# Mutating a nanobody against a Clostridium perfringens Mrr domain protein

The target was a type IV restriction endonuclease Mrr domain-containing protein from Clostridium perfringens.

Target sequence: MDDLDDRDFEIFCAEVFKKQGFKVFLTQETGDYGRDLIINDNIYVECKKFDENNSVGRPILQKLLGAMDMFNIEKGIVITTGKYSNTAKEAAKMSGKLILWDSKDLFKFLMADKKKAQKMIYR

Starting nanobody, numbered sequentially along the chain: QVQLQESGGGLVQAGSSLRLACAATGSDGEIFQMGWYRQAPGKQRGMVAIIRSGGTTKYADSVKGRFTISRDNAKNTVYLQMNSLKPEDTATYYCHAIERIYSPTINTVYDYWGQGTQVTVSS

Predicted starting complex, target first:
């Protein structure tokens, strides 16, 4: 039930990045390393579709950071329809490698022109 | 389905050389990237060297100047020439490949791993 919604959200995010002019690859659905998209060959993205009041915790960020470390990736993005816990925000800040987006950020990115969209990724 | 066949590991004395090879077969797309990762007991698997189909290479700092990665794109075979081997290079070495499948709707990537080959460097 939620698996179909999760994959649909991943595909939606992929289409948004593609619309904004990024090179996008969708990863395999099973056996992955906690990343859903690869952007411009050097950015990993994790997409988590949650109910509005649910929070992305530190374990999800740690899994993405682990994949980034294994594959020598220096920038990651987490996108959720939910919220971020304080420990997740702290983990992102300590790593210095993660951009955390909620639905408002994703919508802003979707509606931005391509120049603004680039600045949202490479700021 | 990509299959990776590794060869060339063994036991050698410090200062010696080894050459690893890994052939990828069964691809339905582009083998965009091939490389070698290594894992010592109790450590996380880490990048040693990677090479992309366009020829771009990247090396771990610990092996720069000693290891050389090369690739025969026609054979989808990657080689790792390991010179001036040190005991710290002792690890299981894993071949890794990234396959890209291009589609009019959305492109996908797949990761493949070899079974690993042991390299042991005695002092």
């Amino acid at each position: 039930m939620d698996d179909l919604d999760d994959r649909d959200f991943e595909i939606f995010c992929a289409e948004v990045f593609k619309k904004q002019g990024f090179k996008v690859f969708l990863t395999q659905e099973t056996g992955d390393y906690g990343r859903d998209l690869i952007i411009n060959d050097n950015i990993y993205v994790e997409c988590k579709k949650f109910d509005e009041n649910n929070s992305v915790g530190r374990p999800i960020l740690q899994k993405l950071l682990g994949a980034m470390d294994m594959f020598n990736i220096e920038k990651g993005i987490v996108i959720t329809t939910g919220k971020y816990s304080n420990t997740a925000k702290e983990a992102a800040k300590m790593s210095g490698k993660l951009i955390l987006w909620d639905s408002k950020d994703l919508f802003k990115f979707l509606m931005a022109d391509k120049k603004k969209a680039q600045k949202m990724i490479y700021r | 389905q990509v299959q990776l066949q590794e060869s060339g590991g063994g036991l050698v004395q410090a200062g010696s050389s080894l050459r690893l090879a890994c052939a990828a077969t069964g691809s339905d797309g582009e083998i965009f990237q091939m490389g070698w990762y290594r894992q010592a007991p109790g450590k996380q698997r880490g990048m040693v060297a990677i090479i992309r189909s366009g020829g771009t290479t990247k090396y771990a700092d610990s092996v720069k100047g000693r290891f050389t990665i090369s690739r025969d794109n026609a054979k989808n075979t990657v080689y790792l020439q390991m010179n001036s081997l040190k005991p710290e290079d002792t690890a299981t070495y894993y071949c890794h490949a990234i396959e890209r499948i291009y589609s009019p709707t959305i492109n996908t990537v797949y990761d493949y791993w070899g079974q690993g080959t042991q390299v042991t460097v005695s002092s």

All structures were computer models, and effects on binding were predicted from them rather than measured.

## Round 1: Ile106Pro/Asn107Leu

In the binder's CDR3, Ile106 rested against target Ala14 and Leu26, while Asn107 touched target Phe25 and paired backbones with Leu26.

The result was a large predicted loss, with no reliable binding pose. Proline restricts the backbone and may have distorted this pairing, though leucine could also have contributed.

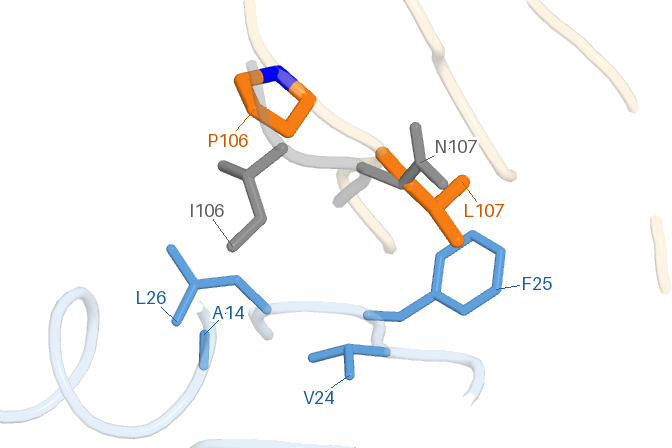
Ile106Pro/Asn107Leu overlaid on the earlier pose near target Ala14, Phe25 and Leu26, with old side chains gray, new ones orange and target residues blue. Dashes in these pictures mark polar contacts in a single prediction; only those that persist from model to model count as bonds in the text.

## Round 2: Tyr102Trp/Tyr110Arg

These CDR3 tyrosines lay against target Phe25 and Gln28, respectively.

Predicted affinity was essentially unchanged, and the starting design remained the current lead. Each replacement kept its predecessor's partner, suggesting that neither contact specifically required tyrosine.

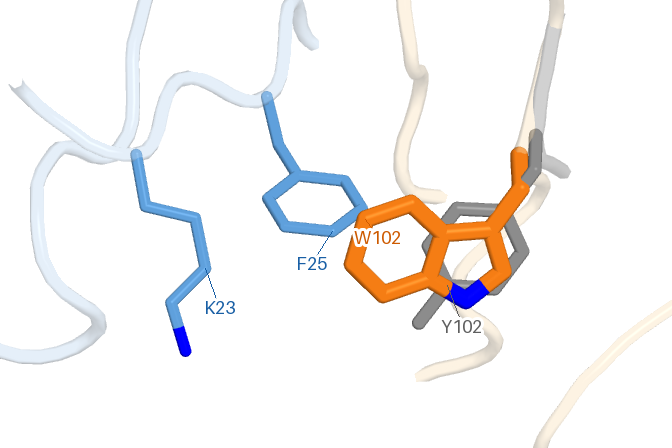
Tyr102Trp beside target Lys23 and Phe25.

## Round 3: Lys58Asp/Val109Leu/Asp111Ala

CDR2 Lys58 grazed target Asn72. In CDR3, Val109 touched target Phe25 and Thr27 and paired backbones with Leu26 and Gln28, while Asp111 formed a salt bridge with target Arg35.

Computed binding held steady, and the mutations were not kept. Asp58 hydrogen-bonded to target Asn72, and Leu109 additionally reached target Ile38. Ala111 traded the salt bridge for contacts with target Tyr33 and Phe71 and a backbone hydrogen bond to Thr30. Gains and losses may have cancelled.

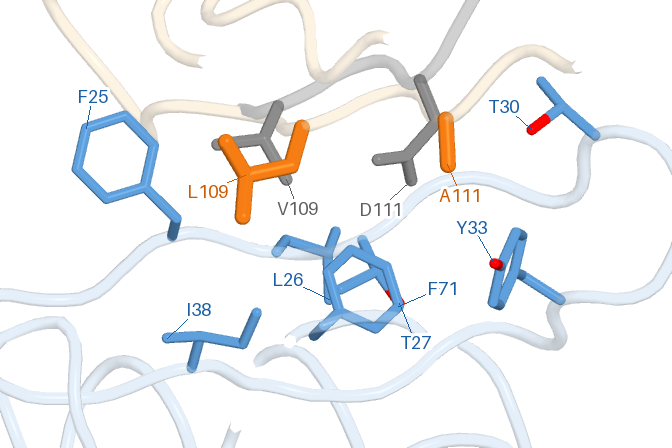
Val109Leu and Asp111Ala among target Phe25, Thr30, Tyr33, Ile38 and Phe71.

## Round 4: Ile106Tyr/Thr108Pro/Asp111Arg

Binder Ile106 and Thr108 both touched target Leu26, with Ile106 also reaching Ala14. Binder Asp111 paired with target Arg35.

Predicted affinity fell, and the pose shifted. Tyr106 lost target Ala14, Pro108 moved to target Gln28, and Arg111 met target Thr30 and Phe71. Replacing an acid with a positive charge near target Arg35 was one plausible cost among several.

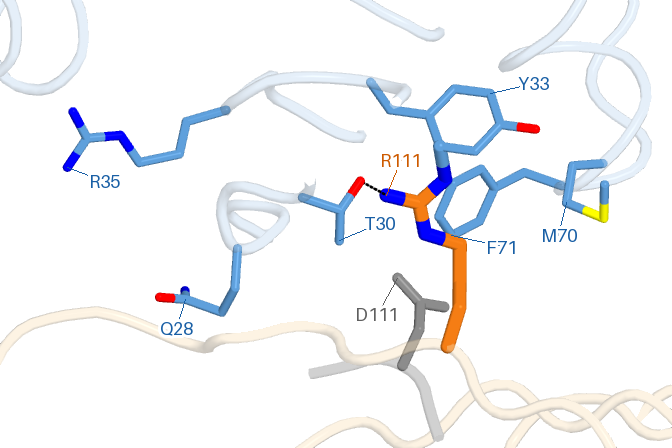
Asp111Arg near target Thr30, Tyr33, Arg35 and Phe71.

## Round 5: Phe32Arg/Thr105Trp

CDR1 Phe32 sat at the fringe of target Asp41, and CDR3 Thr105 made a backbone hydrogen bond to target Lys18.

Computed binding went down, with the nanobody in a different pose. Arg32 formed salt bridges with target Asp6 and Glu10 but approached the like charge of Lys48. Trp105 lay against target Phe25, Ile38 and Asp41. These contacts apparently did not make up for the original arrangement.

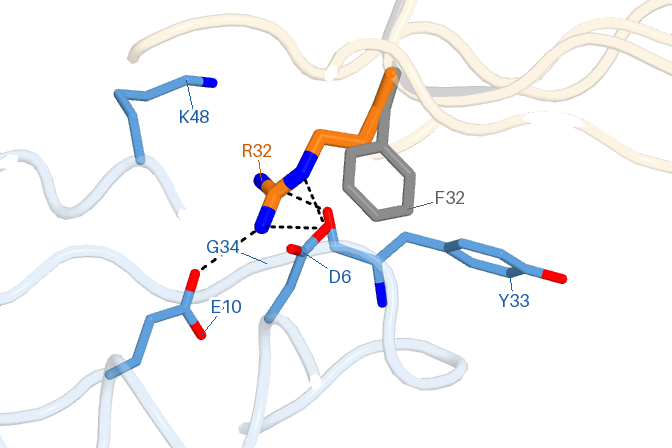
Phe32Arg near target Asp6, Glu10 and Lys48, with the old binder overlaid on the new pose.

## Round 6: Lys58Leu/Arg100Phe

Binder Lys58 skimmed target Asn72. CDR3 Arg100 touched target Phe25 and formed a salt bridge with Asp41, close to the positive Lys23.

The pair was predicted to diminish binding. Leu58 remained marginal, and Phe100 touched target Phe25 and Asp41 without pairing charges. The pose shifted, also breaking the bridge from binder Asp111 to target Arg35. A nonpolar ring may have suited this charged edge poorly.

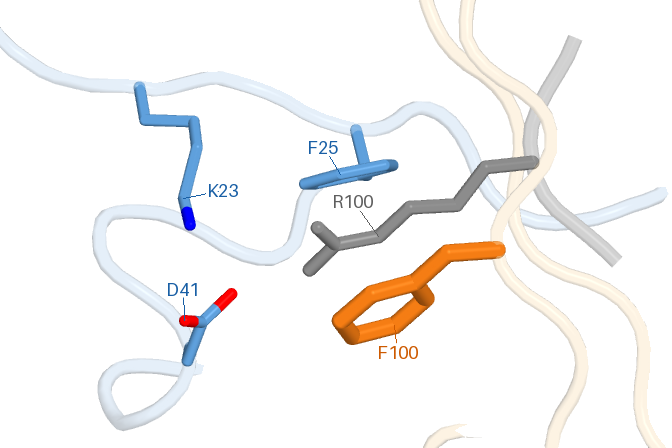
Arg100Phe beside target Lys23, Phe25 and Asp41.

## Round 7: Phe32Thr/His96Glu

Binder Phe32 had only a glancing contact with target Asp41, while His96, at the base of CDR3, leaned on target Phe71.

Predicted affinity dropped sharply, and the model could not place the nanobody with confidence. A carboxylate against a hydrophobic ring was a likely penalty, but removing the ring at binder position 32 may also have mattered.

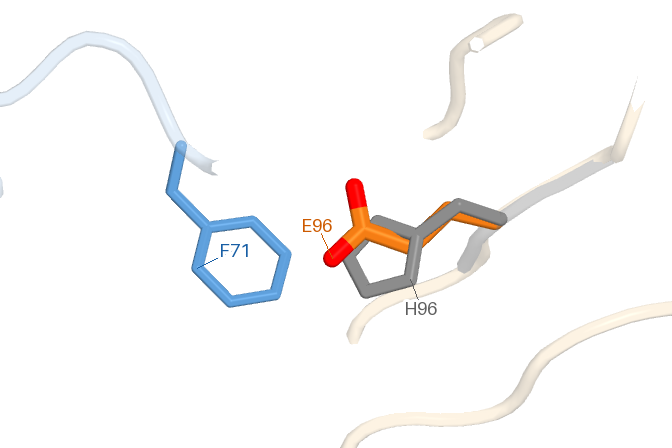
His96Glu overlaid on the earlier pose beside target Phe71.

## Round 8: Asn107Lys/Asp111Asn

Binder Asn107 lay along target Phe25 and Leu26, and binder Asp111 supplied the negative partner for target Arg35.

Computed binding went far down, leaving no dependable pose. Round 3 had tolerated losing that salt bridge, so suspicion fell partly on the long, positive Lys107, although it was not tested alone.

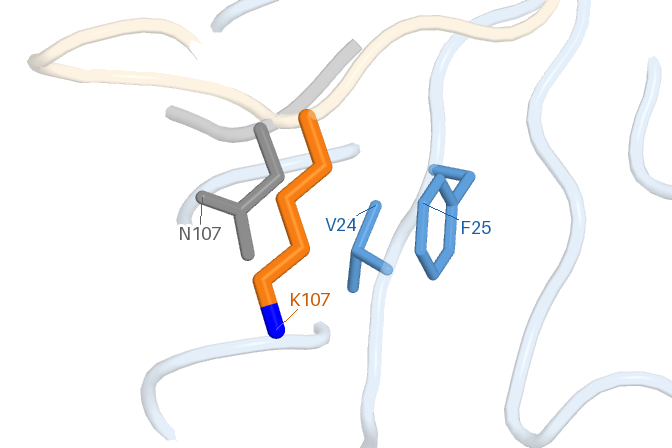
Asn107Lys beside target Val24 and Phe25.

## Round 9: Phe32Tyr/Arg52Gln

Binder Phe32 and CDR2 Arg52 each only brushed target Asp41.

This pair gave a predicted gain and became the current lead. Tyr32 still made little contact with target Asp41, and Gln52 had no consistent partner. The contacts did not explain the improvement.

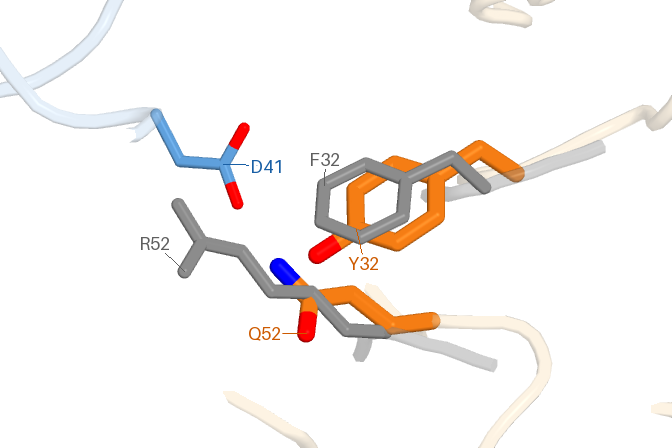
Phe32Tyr/Arg52Gln near target Asp41.

## Round 10: Tyr102Thr/Val109Ala

Binder Tyr102 and Val109 both rested on target Phe25, and Val109 also touched Thr27.

Predicted affinity was lower than for the current lead. Thr102 scarcely reached target Phe25, and Ala109 kept its backbone bonds but lost target Thr27. Neighboring CDR3 contacts with target Ala14, Lys18 and Leu26 also disappeared, suggesting that the smaller side chains supported the loop less well.

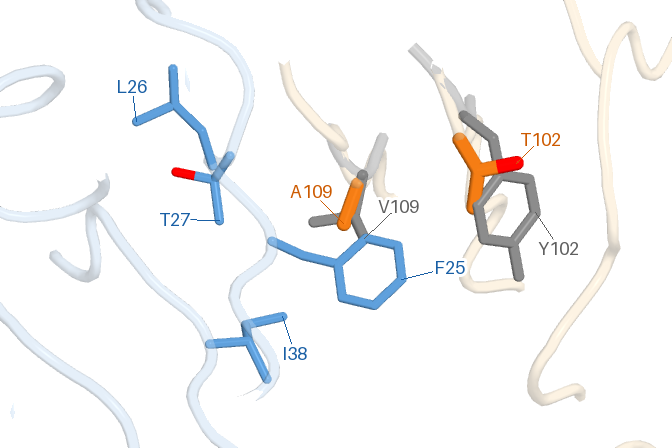
Tyr102Thr/Val109Ala near target Phe25, Leu26, Thr27 and Ile38.

## Round 11: Lys58Glu/Arg100His

Binder Lys58 made slight contact with target Asn72. Binder Arg100 touched target Phe25, attracted by Asp41 but close to Lys23.

Predicted affinity rose, and both mutations joined the current lead. Glu58 hydrogen-bonded to target Asn72. His100 kept target Phe25 while shedding both the salt bridge and the like-charge contact, and binder Tyr32 now hydrogen-bonded to target Asp41. Binder Val109 reached target Ile38 but lost its backbone bond to Gln28. The new side-chain hydrogen bonds may have helped, though neither mutation was isolated.

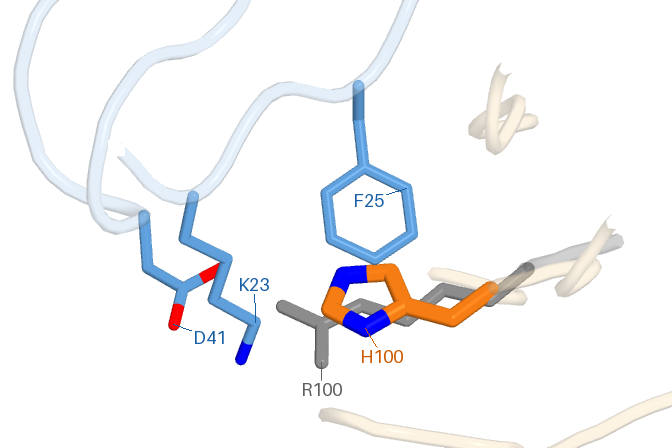
Arg100His beside target Lys23, Phe25 and Asp41.

## Round 12: His100Phe/Val109Ile/Asp111Arg

Binder His100 touched target Phe25, Val109 fitted against target Phe25, Thr27 and Ile38, and Asp111 bridged to target Arg35.

A large predicted loss followed, with no trustworthy pose. Phe100 and Arg111 had each appeared in an earlier losing variant, making them likelier causes than the conservative Ile109.

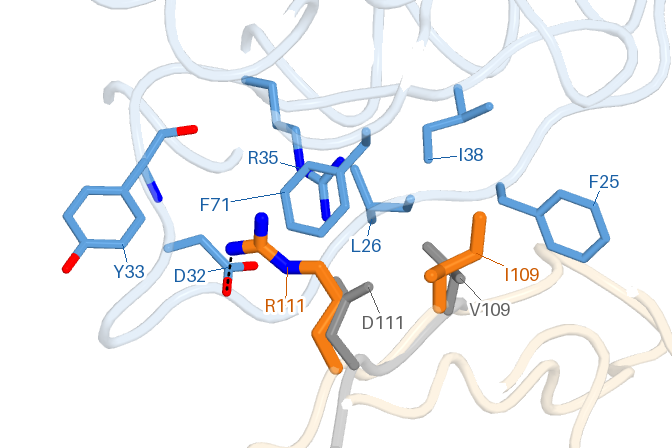
Val109Ile and Asp111Arg near target Phe25, Tyr33, Arg35 and Ile38.

## Round 13: His100Arg/Asn107Asp/Tyr110Arg

Binder His100 and Asn107 both contacted target Phe25, with Asn107 also backbone-bonded to Leu26. Binder Tyr110 lay against target Gln28.

The combination was predicted to boost binding and became the current lead. All three positions kept their partners, and the restored Arg100 engaged neither target Lys23 nor Asp41. Binder Tyr32 added a hydrogen bond to target Lys23 and contact with Phe25, which binder Tyr102 left. Framework Gln44 gained a hydrogen bond to target Asp69. The benefit may have come from this wider adjustment, and no single mutation could be credited.

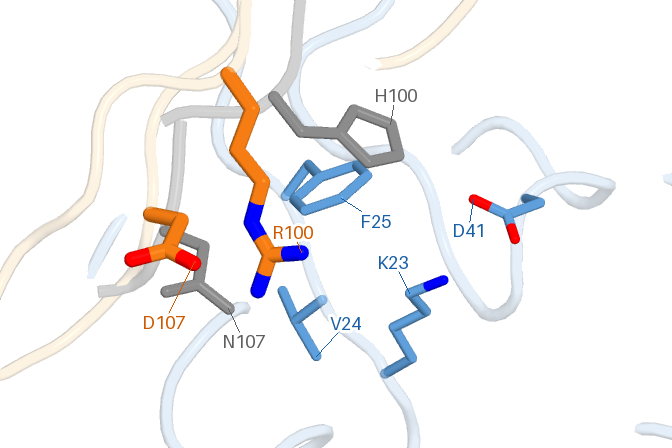
Asn107Asp and His100Arg near target Lys23, Val24, Phe25 and Asp41.

## Round 14: Ile106Tyr/Asp107Gln

Binder Ile106 now nestled against Ala14, Glu15 and Lys18 on a target helix. Binder Asp107 touched target Phe25 and paired backbones with Leu26.

Predicted affinity fell steeply. Gln107 preserved its contacts, while Tyr106 hydrogen-bonded to target Glu15 and moved against Ile11 and Leu26. Binder Tyr32 lost its hold on target Lys23, Phe25 and Asp41, and binder Arg100 returned to its position between the charges of Lys23 and Asp41. The larger side chains may have displaced the loop.

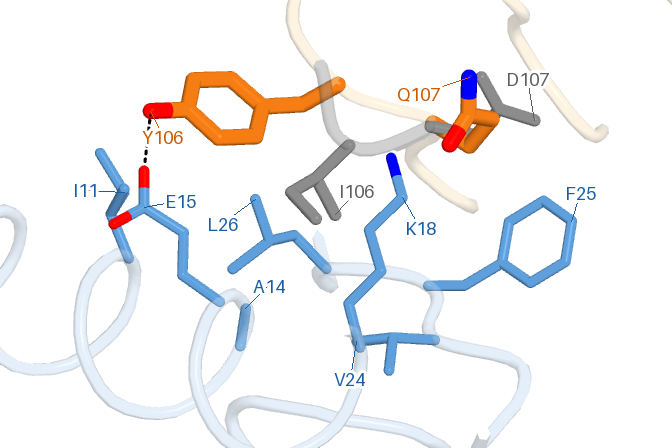
Ile106Tyr/Asp107Gln near target Ile11, Glu15, Phe25 and Leu26.

## Round 15: Arg100Pro/Arg110Tyr

In the current lead, binder Arg100 lay on target Phe25 and binder Arg110 on target Gln28.

Computed binding went down. Both replacements kept those partners, but binder Gln44 lost its bond to target Asp69, and binder Asp111 left target Tyr33. Proline may have strained the loop, although the return to tyrosine could have shared the cost.

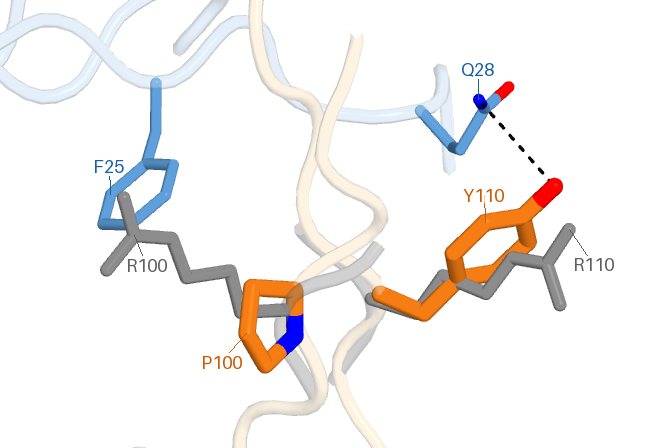
Arg100Pro/Arg110Tyr beside target Phe25 and Gln28.

## Round 16: Ile106Thr/Thr108Ser

Binder Ile106 sat against target Ala14, Glu15 and Lys18, and binder Thr108 touched target Gln28.

Predicted affinity was much lower. Both smaller residues settled against target Leu26, and binder Tyr32 and Arg100 rearranged as in round 14. Thr106 probably offered too little hydrophobic surface to hold the helix.

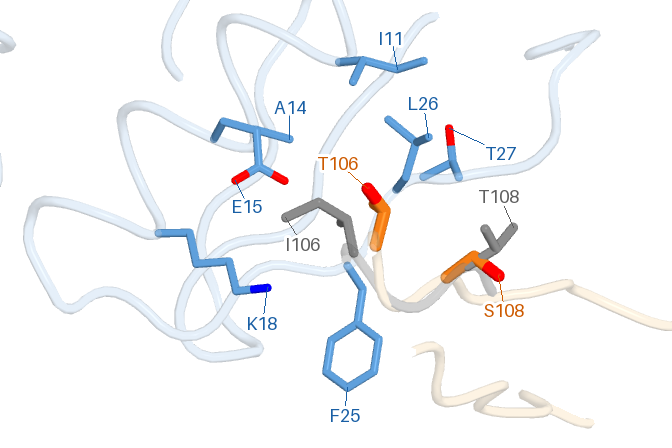
Ile106Thr/Thr108Ser near target Ala14, Glu15, Lys18 and Leu26.

## Round 17: Ile106Val/Asp111Ser

Binder Ile106 contacted the same target helix, while binder Asp111 touched target Tyr33 and bridged to Arg35.

The pair was predicted to diminish binding greatly. Val106 left the helix for target Leu26, Ser111 exchanged its contacts for target Phe71, and binder Tyr32 again lost its hydrogen bonds. That recurring pattern suggested that isoleucine's exact shape helped position the loop, though the lost salt bridge may have contributed.

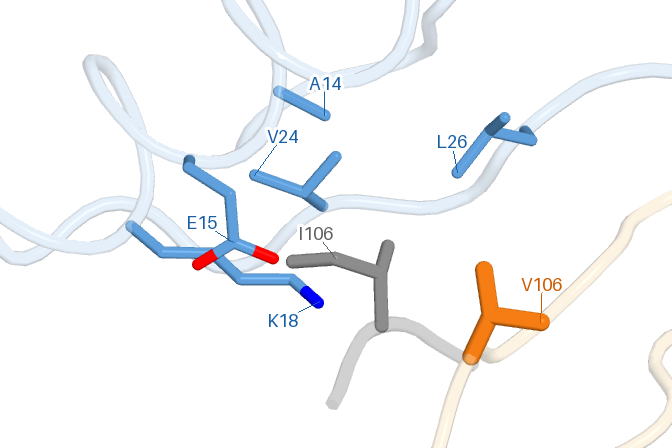
Ile106Val near target Ala14, Glu15, Lys18 and Leu26.

## The final design and what the predictions favor

The best design came from round 13 and carried Phe32Tyr/Arg52Gln/Lys58Glu/Asn107Asp/Tyr110Arg, with position 100 back at arginine. Its predicted affinity was far higher than the starting design's, and its interface was modelled with confidence.

Final sequence: QVQLQESGGGLVQAGSSLRLACAATGSDGEIYQMGWYRQAPGKQRGMVAIIQSGGTTEYADSVKGRFTISRDNAKNTVYLQMNSLKPEDTATYYCHAIERIYSPTIDTVRDYWGQGTQVTVSS

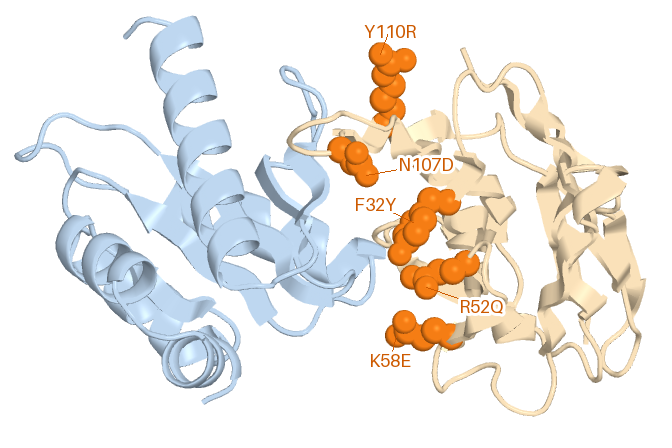
The final complex, with the target pale blue, the binder pale orange and side chains that differ from the start as orange spheres.

The predictions favored a CDR3 that paired its backbone with target Leu26 and Gln28 through binder positions 107 and 109, while covering target Phe25. Short, polar Asp or Asn suited 107, and Val or Leu suited 109. Ile106 fitted the target helix at Ala14, Glu15 and Lys18, and every variant replacing it lost predicted affinity. Asp111 was the preferred partner for target Arg35, although one combination tolerated alanine.

Target Met70 and Phe71 formed a hydrophobic patch for binder Tyr37, Arg45, His96 and Trp113. Around the edges, the models favored hydrogen bonds from binder Tyr32 to target Lys23 and Asp41, from binder Glu58 to target Asn72, and from binder Gln44 to target Asp69. Binder position 100 accepted Arg or His against target Phe25.

The predictions argued against proline at binder positions 100, 106 and 108, phenylalanine at 100, longer side chains at 107, an acid at 96, arginine at 111, and shrinking 102 and 109 together. Because every round combined mutations, each of these preferences remained an inference.